The target is Immunity protein 30 domain-containing protein: MTIGNVYSGEWSSVKEAENNFLFAKHYFRKSHDFFEKILLIINNVSEQGAVLRFIRDEDFDNSHLEILIPIVIDIAVDGNIDNFHFARDVLIKNSKNNIVRDGLTSIFDELIISRDEYMYRRVAELLIFLSYNDLRERLMDECKKSNNDDIKEIYSDFIKKYNIS

The starting design is a minibinder of 91 residues: MPSSFSRAQLSVAIRFASAALQLGSPTGDPRLDRAIERLARFVEARLASSSSSSFLEDLARFISEDLGLSYEEMVRFLRRAREARRREARR

Folding the sequences together gives this model.
């Protein structure tokens, strides 16, 4: 007898779906052009959430991450409401890989010059989750000294919410 | 000839390519629309190749030399793409 039959038919269905999903991912990953397909799929907004979850859950080597991470950063800081948090999950998973830090560093001057409150808030939260304290402090200093009241409010909001100085 | 592209130049090249392919031709500028089409063909052909050369360096070179787009032009396009995405999100 199998232990799965003891619990419920609904649980057995969950296990079957899990096995089918794992098999499908394994099969897709074995195709010789799977990475090229990922790059095409990530540019399709309707598929973007699913492919970001795939990138979050699967391992990629540095040659792939060097290509993916700049794209994922753009989605995390300026992507639509449905997908940006999946992009953020990808960055958090890879936070100890210097490719992520280097990617964020490469856009930092562009971000500061933009004075875009929307991007400031997204990047500020991201830097907290990544524990990139040097970049976080630099962004908070820009917020604190800004002559834009909405941007100054970011500084106050984040100190209060995250108990940081 | 050895590549001299900085990390920022390689990053903006792939970000530009991704945004251009995602946004398509909302500009109505026939020259930009044609550049986006050429970029799409280059990316498809280059990714299908089993070449050992660096994809990011080849991409950056194609954009700067064949399409004639500067770093500043790519950054301006990325800003425009952000504005377009935000208009879509207001729905």
């Amino acid at each position: 007898m199998t232990i799965g039959n003891v619990y419920s038919g609904e649980w057995s269905s969950v296990k079957e779906a899990e096995n089918n999903f794992l098999f499908a991912k394994h099969y897709f990953r074995k195709s010789h052009d799977f990475f090229e397909k990922i790059l095409l799929i990530i540019n399709n907004v309707s598929e973007q959430g699913a492919v970001l979850r795939f990138i979050r859950d699967e391992d990629f080597d540095n040659s792939h991450l060097e290509i993916l991470i700049p794209i994922v950063i753009d989605i995390a800081v300026d992507g639509n409401i449905d997908n940006f948090h999946f992009a953020r999950d990808v960055l958090i998973k890879n936070s100890k890989n210097n490719i992520v830090r280097d990617g964020l560093t490469s856009i930092f001057d562009e971000l500061i010059i933009s004075r875009d409150e929307y991007m400031y808030r997204r990047v500020a939260e991201l830097l907290i989750f990544l524990s990139y304290n040097d970049l976080r402090e630099r962004l908070m200093d820009e917020c604190k000294k800004s002559n834009n009241d909405d941007i100054k409010e970011i500084y106050s909001d984040f100190i209060k919410k995250y108990n940081i100085s | 000839m050895p590549s001299s592209f900085s990390r920022a130049q390689l990053s903006v090249a792939i970000r530009f390519a991704s945004a251009a392919l995602q946004l398509g031709s909302p500009t109505g500028d026939p020259r930009l629309d044609r550049a986006i089409e050429r970029l799409a063909r280059f990316v498809e052909a280059r990714l299908a190749s089993s070449s050992s050369s660096s994809f990011l360096e080849d991409l950056a070179r194609f954009i700067s030399e064949d399409l004639g787009l500067s770093y500043e032009e790519m950054v301006r396009f990325l800003r425009r793409a952000r504005e377009a995405r935000r208009r879509e999100a207001r729905r």

The site is mostly helical. Binder helix 1 lies against the target's nonpolar I67, P70 and I71 and its polar N43, while binder helices 2 and 3 reach target E36, L39, E66 and I67. Binder helix 4 faces an acidic region that includes target D78, E110 and D116.

All structures and binding effects here are computed, not measured. Each substitution is made in the binder and judged against the baseline, meaning the best design so far.

Does L to H at position 47 compromise recognition of the target? Yes, predicted recognition suffers. In the baseline, L47 on binder helix 2 rests against target E36 and L39. With histidine, the binder cannot be placed reliably, so its new contacts are unknown. A polar ring is plausibly a poor replacement for an aliphatic side chain beside a target leucine.

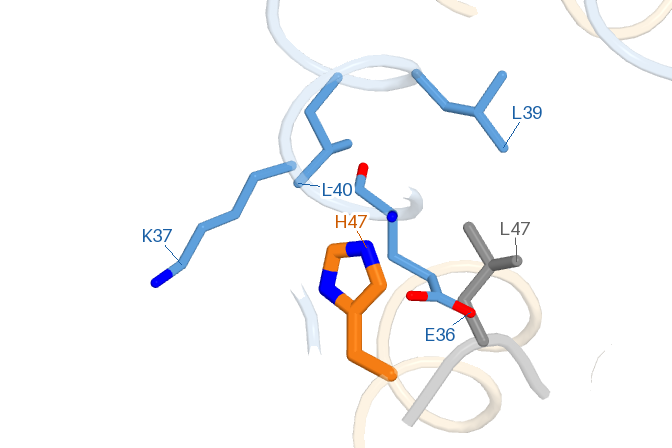
L to H at position 47, with the old side chain in gray, the new one in orange, and target E36, K37, L39 and L40 in blue. Each close-up shows one of several predicted models, with close polar atoms joined by dashes; the description keeps to bonds found in a majority of the models.

Where does the variant with R to N at position 86 land relative to the baseline? Far below it, by prediction. R86 on binder helix 4 forms salt bridges with target D78 and D116 and leans on target Y118. The variant yields no dependable model of the complex. Asparagine is short and neutral, so it probably lacks both the reach and the charge that these aspartates favor.

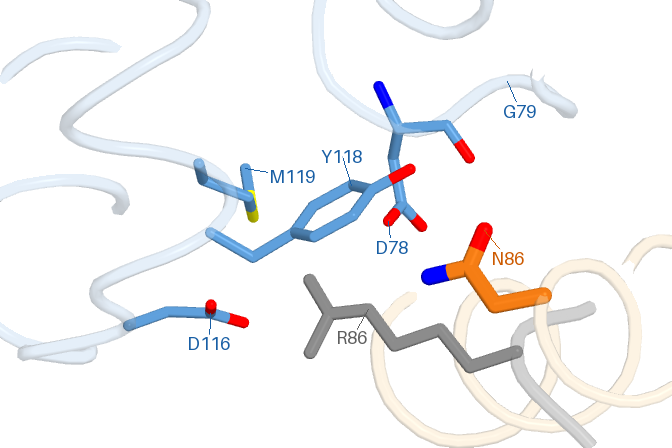
R to N at position 86, with the variant laid onto the earlier design's pose, near target D78, D116 and Y118.

Does L to I at position 56 bring about stronger binding than that of the baseline? No, binding is predicted to weaken. L56 on binder helix 3 sits against target E66 and I67, whereas isoleucine only grazes E66. The side chains match in size and are both nonpolar, which suggests that shape matters: isoleucine branches nearer the backbone and puts less bulk at its tip.

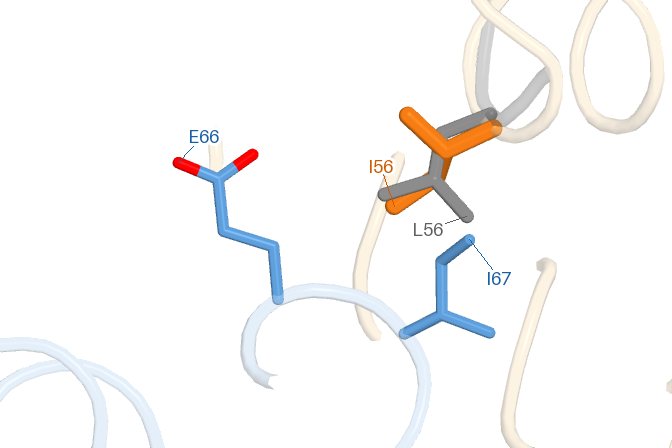
L to I at position 56, beside target E66 and I67.

Does R to G at position 7 compromise recognition of the target? Yes, modelled recognition falls sharply. R7 on binder helix 1 lies against target D102 and forms a salt bridge with it. With glycine, the binder's placement becomes uncertain. Glycine removes the side chain and also tends to loosen helices, so either effect could be responsible.

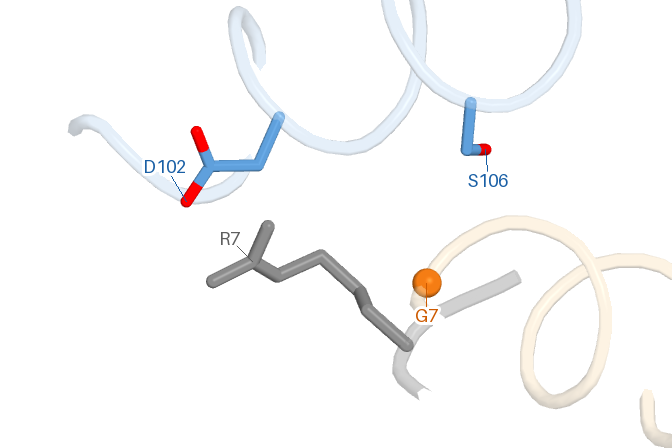
R to G at position 7, with target D102 and S106.

Where does the variant with I to V at position 14 land relative to the baseline? It is predicted to land far below. I14 on binder helix 1 nestles among target I67, P70 and I71, and no trustworthy arrangement of the complex emerges with valine. Valine keeps the branching and nonpolar character but is one carbon smaller, so this patch seems to need close filling.

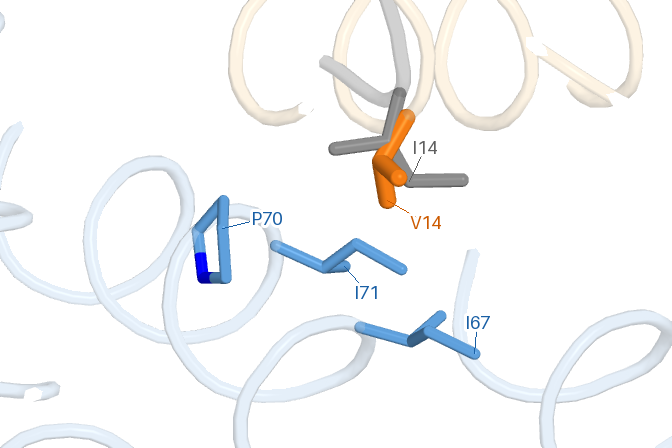
I to V at position 14, among target I67, P70 and I71.

Does L to H at position 56 bring about stronger binding than that of the baseline? No, computed binding weakens. The leucine on binder helix 3 meets target E66 and I67, but the histidine variant is modelled too uncertainly to assign contacts. Taken with the isoleucine result, this suggests that leucine's shape and nonpolar surface together suit the spot.

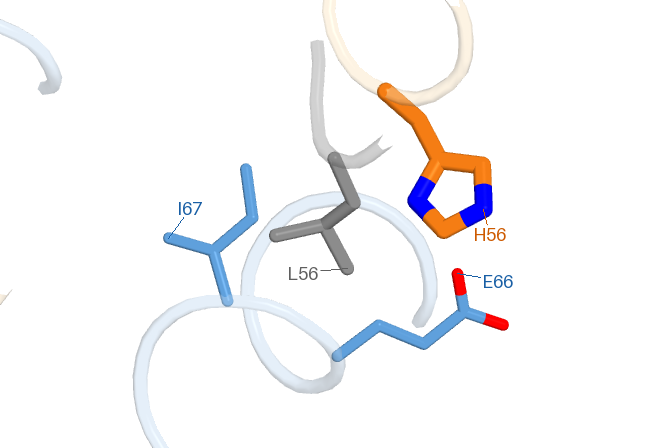
L to H at position 56, with the variant laid onto the earlier design's pose, beside target E66 and I67.

Does R to G at position 82 compromise recognition of the target? Yes, the predicted loss is large. R82 on binder helix 4 lies along target D78 and M119 and pairs its charge with target E110. The variant has no reliable binding arrangement. Glycine can supply neither packing nor charge, and it may also destabilize the helix that presents the neighboring arginines.

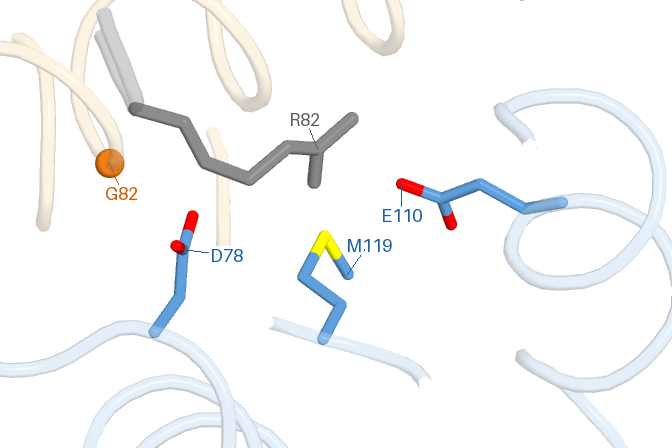
R to G at position 82, with target D78, E110 and M119.

Where does the variant with L to Q at position 21 land relative to the baseline? Far below it in the predictions. L21 on binder helix 1 only brushes target N43, yet with glutamine the binder cannot be positioned with confidence. So light a contact does not explain the drop. The leucine may help hold the binder's own helices together, a job less suited to a polar amide.

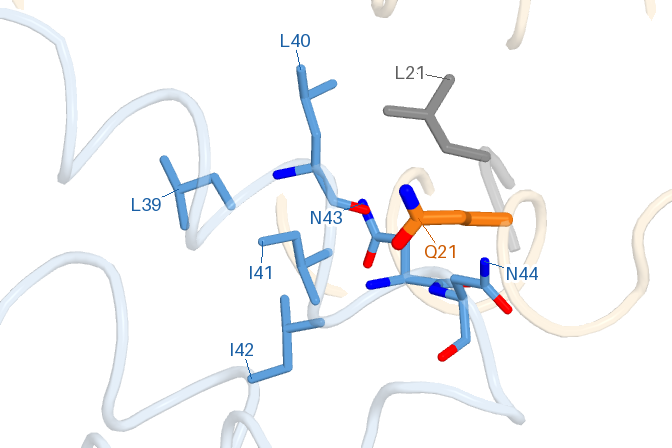
L to Q at position 21, with the variant laid onto the earlier design's pose, near target L39, L40 and N43.

Does S to P at position 52 bring about stronger binding than that of the baseline? Yes, stronger binding is predicted. S52 on binder helix 3 has no lasting contact with the target, while proline settles against target H64. Elsewhere, binder Q22 loses its packing against target V45. Proline's ring adds nonpolar surface and restricts the backbone, and either could account for the gain. This variant becomes the baseline.

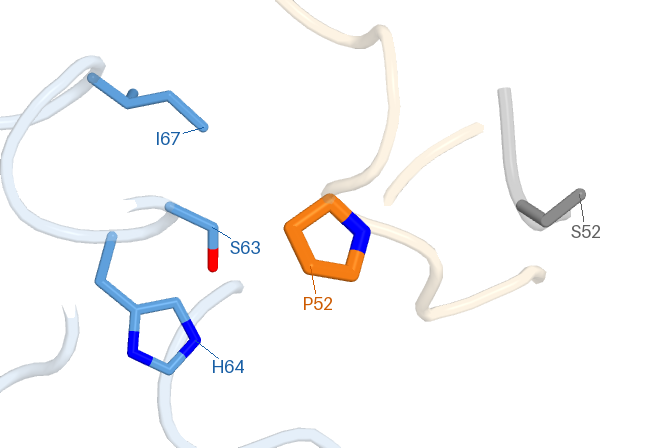
S to P at position 52, with the old binder laid onto the new pose, near target S63, H64 and I67.

Does L to R at position 47 compromise recognition of the target? Yes, predicted recognition is severely compromised. In this baseline, binder L47 rests on target E36, which arginine hardly touches despite its opposite charge. Binder F55 also loses its packing against target I67, as does binder L56 against target E66. As with histidine, a polar side chain appears unwelcome here, and the disturbance seems to spread to binder helix 3.

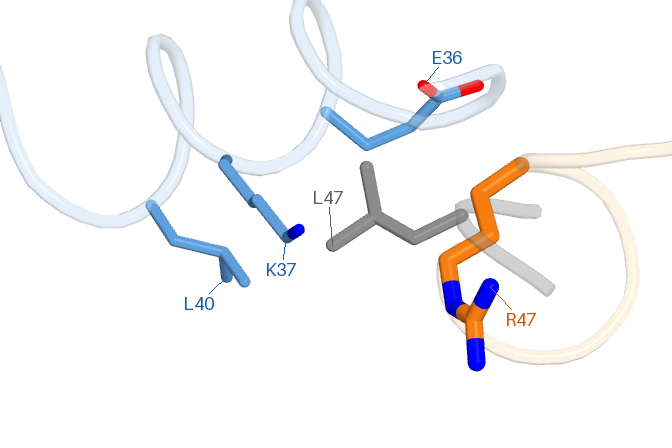
L to R at position 47, with target E36, K37 and L40.

Where does the variant with F to Y at position 55 land relative to the baseline? Below it, as modelled. F55 on binder helix 3 presses against target I67, whereas tyrosine makes only glancing contact. The added hydroxyl needs room and a polar partner, and it may shift the ring away from this nonpolar surface.

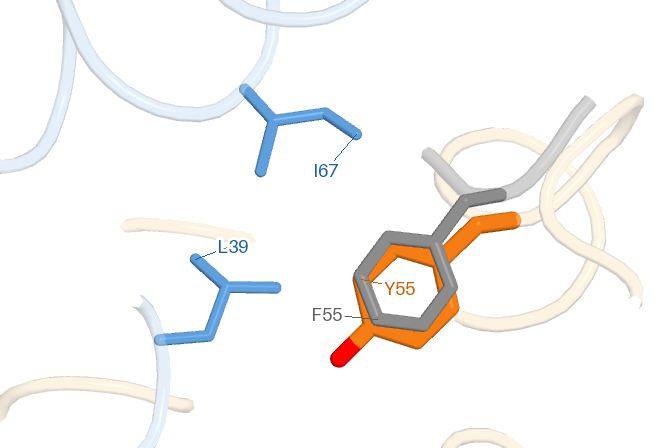
F to Y at position 55, beside target L39 and I67.

Does R to T at position 46 bring about stronger binding than that of the baseline? Yes, computed binding strengthens. At this position on binder helix 2, neither arginine nor threonine touches the target consistently, so the contacts offer no explanation. An indirect effect on the binder's shape or charge is possible. The baseline now carries T46 along with P52.

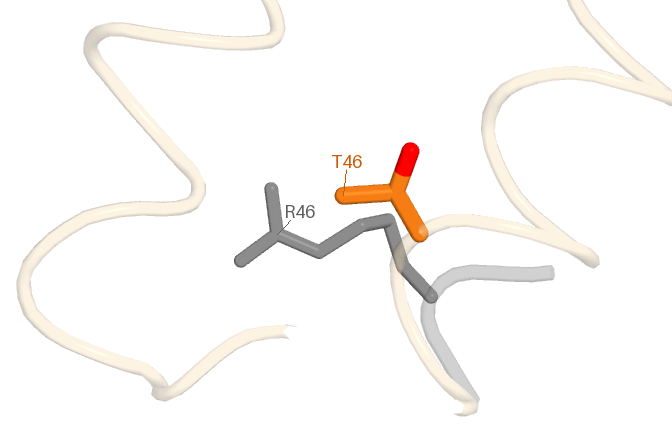
R to T at position 46, with no target residue close enough to be drawn.

Does I to V at position 14, made on this updated baseline, compromise recognition of the target? Yes, predicted recognition declines. Binder I14 contacts target I67, P70 and I71, while valine keeps P70 and I71 but loses I67. The penalty is milder than in the starting design, and the missing contact supports the idea that isoleucine's extra carbon is needed to span the patch.

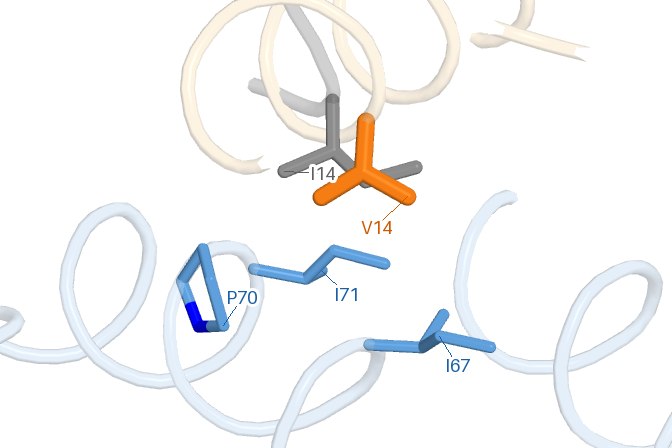
I to V at position 14, shown with target I67, P70 and I71.

Where does the variant with I to F at position 14 land relative to the baseline? The prediction puts it far below. Isoleucine's fit against target I67, P70 and I71 gives way to a complex with no dependable geometry. Phenylalanine is also nonpolar, but its rigid ring is probably too bulky. Since the smaller valine loses too, this position appears to select for size and shape.

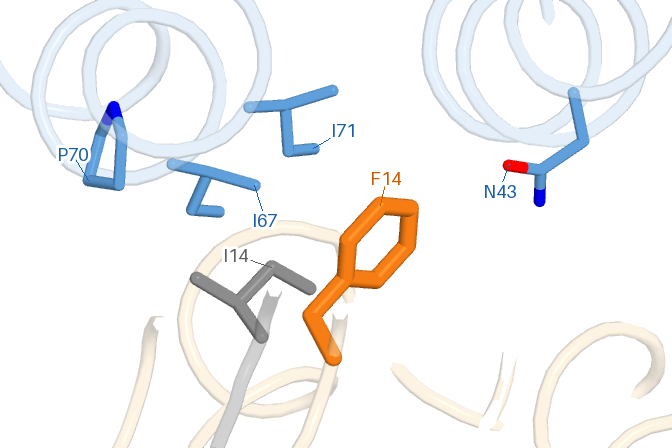
I to F at position 14, with target N43, I67, P70 and I71.

Does V to S at position 75 bring about stronger binding than that of the baseline? No, binding is expected to weaken. V75 on binder helix 4 lies against target E110. Serine makes no persistent target contact, and the salt bridge from binder R82 to E110 disappears as well. Valine may hold the glutamate in place or partly shield the charge pair from water.

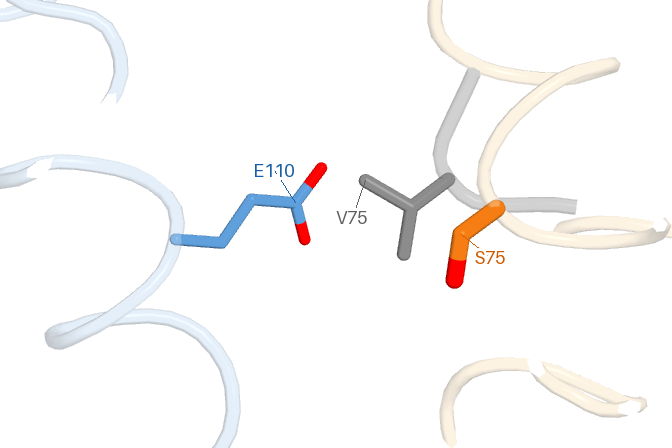
V to S at position 75, beside target E110.

Does L to F at position 78 compromise recognition of the target? No, predicted recognition improves. L78 on binder helix 4 merely skims target D74 and E110, whereas phenylalanine packs against D74. Binder L21 gains packing against target N43, binder P52 reaches target F35, and binder R85 forms a salt bridge with target D74. In exchange, binder R15 loses its salt bridge to D74, and binder R7 loses its packing and salt bridge with target D102. The larger ring may fill a gap and reseat the binder. F78 joins the baseline.

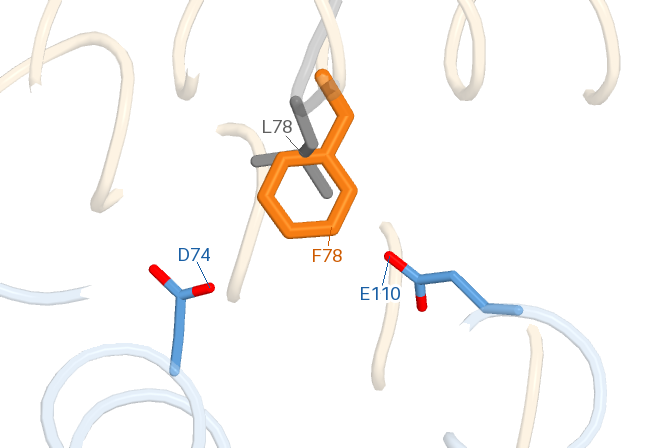
L to F at position 78, with target D74 and E110.

Where does the variant with L to I at position 47 land relative to the baseline? About on par, by prediction. Binder L47 now contacts target E36, L39 and L40, and isoleucine keeps E36 and L40. Set beside the histidine and arginine results, this suggests that aliphatic character matters more here than exact branching. The baseline keeps leucine.

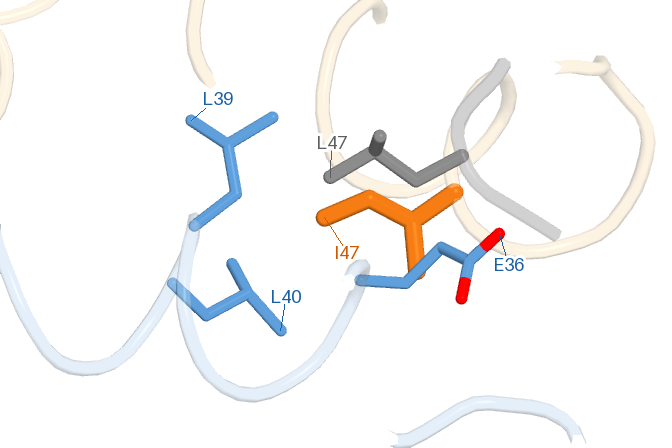
L to I at position 47, beside target E36, L39 and L40.

Does E to L at position 44 bring about stronger binding than that of the baseline? No, modelled binding roughly matches it. Either side chain on binder helix 2 only grazes target L40. Binder S11 gains packing against target P70, and binder Q22 gains a hydrogen bond to target N43. Meanwhile, binder F78 and R86 lose their packing against target D74 and Y118, respectively, and binder R85 loses a hydrogen bond to the backbone of target D78. The gains and losses may cancel, and the baseline keeps glutamate.

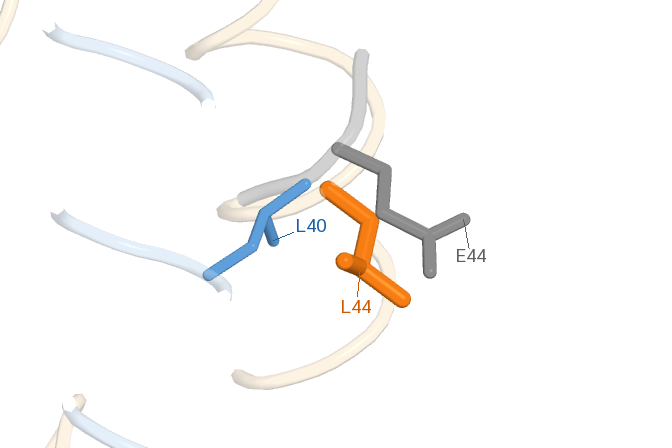
E to L at position 44, near target L40.

The best design overall carries R to T at position 46, S to P at position 52 and L to F at position 78. It is predicted to bind far better than the starting design, and its interface is modelled with confidence. Its sequence is: MPSSFSRAQLSVAIRFASAALQLGSPTGDPRLDRAIERLARFVEATLASSSPSSFLEDLARFISEDLGLSYEEMVRFFRRAREARRREARR

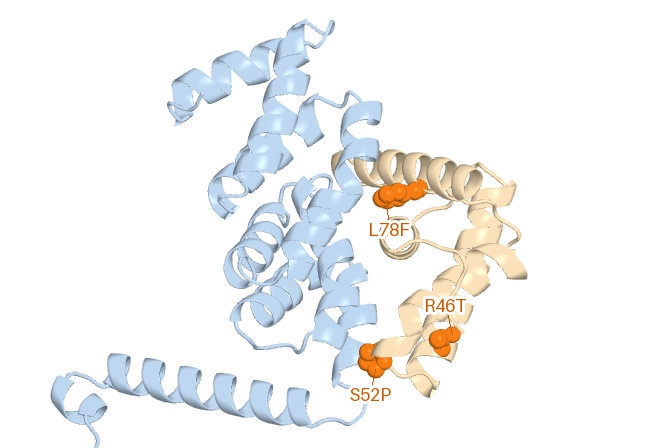
The whole final complex, with the target in pale blue, the binder in pale orange, and the side chains that differ from the start as orange spheres.

Against this target, the predictions favor closely fitted nonpolar side chains next to a group of positive charges. For the nonpolar patch around target I67, P70 and I71, they favor isoleucine at binder position 14, phenylalanine at 55 and leucine at 56. Leucine or isoleucine suits binder position 47, near target E36 and L40, and proline at 52 extends the interface to target F35, S63 and H64. Leucine is favored at binder position 21, beside target N43. Binder S18 and Q22 add modelled hydrogen bonds to target N43 and Q48, respectively, though no variant tests them.

For the acidic region of target D74, D78, E110 and D116, the predictions favor arginine at binder positions 82 and 86, with the untested R15 and R85 also forming salt bridges. Nonpolar support appears to help even here, from valine at binder position 75 and phenylalanine at 78. Threonine is preferred to arginine at binder position 46, for reasons the contacts do not reveal.

The predictions disfavor shrinking or enlarging binder I14, changing the branching of L56, and placing more polar side chains at binder positions 21, 47, 55, 56 or 75. They also argue against trading arginine for asparagine at 86 or for glycine at 82 or 7, although binder R7 no longer pairs with target D102 in the final model.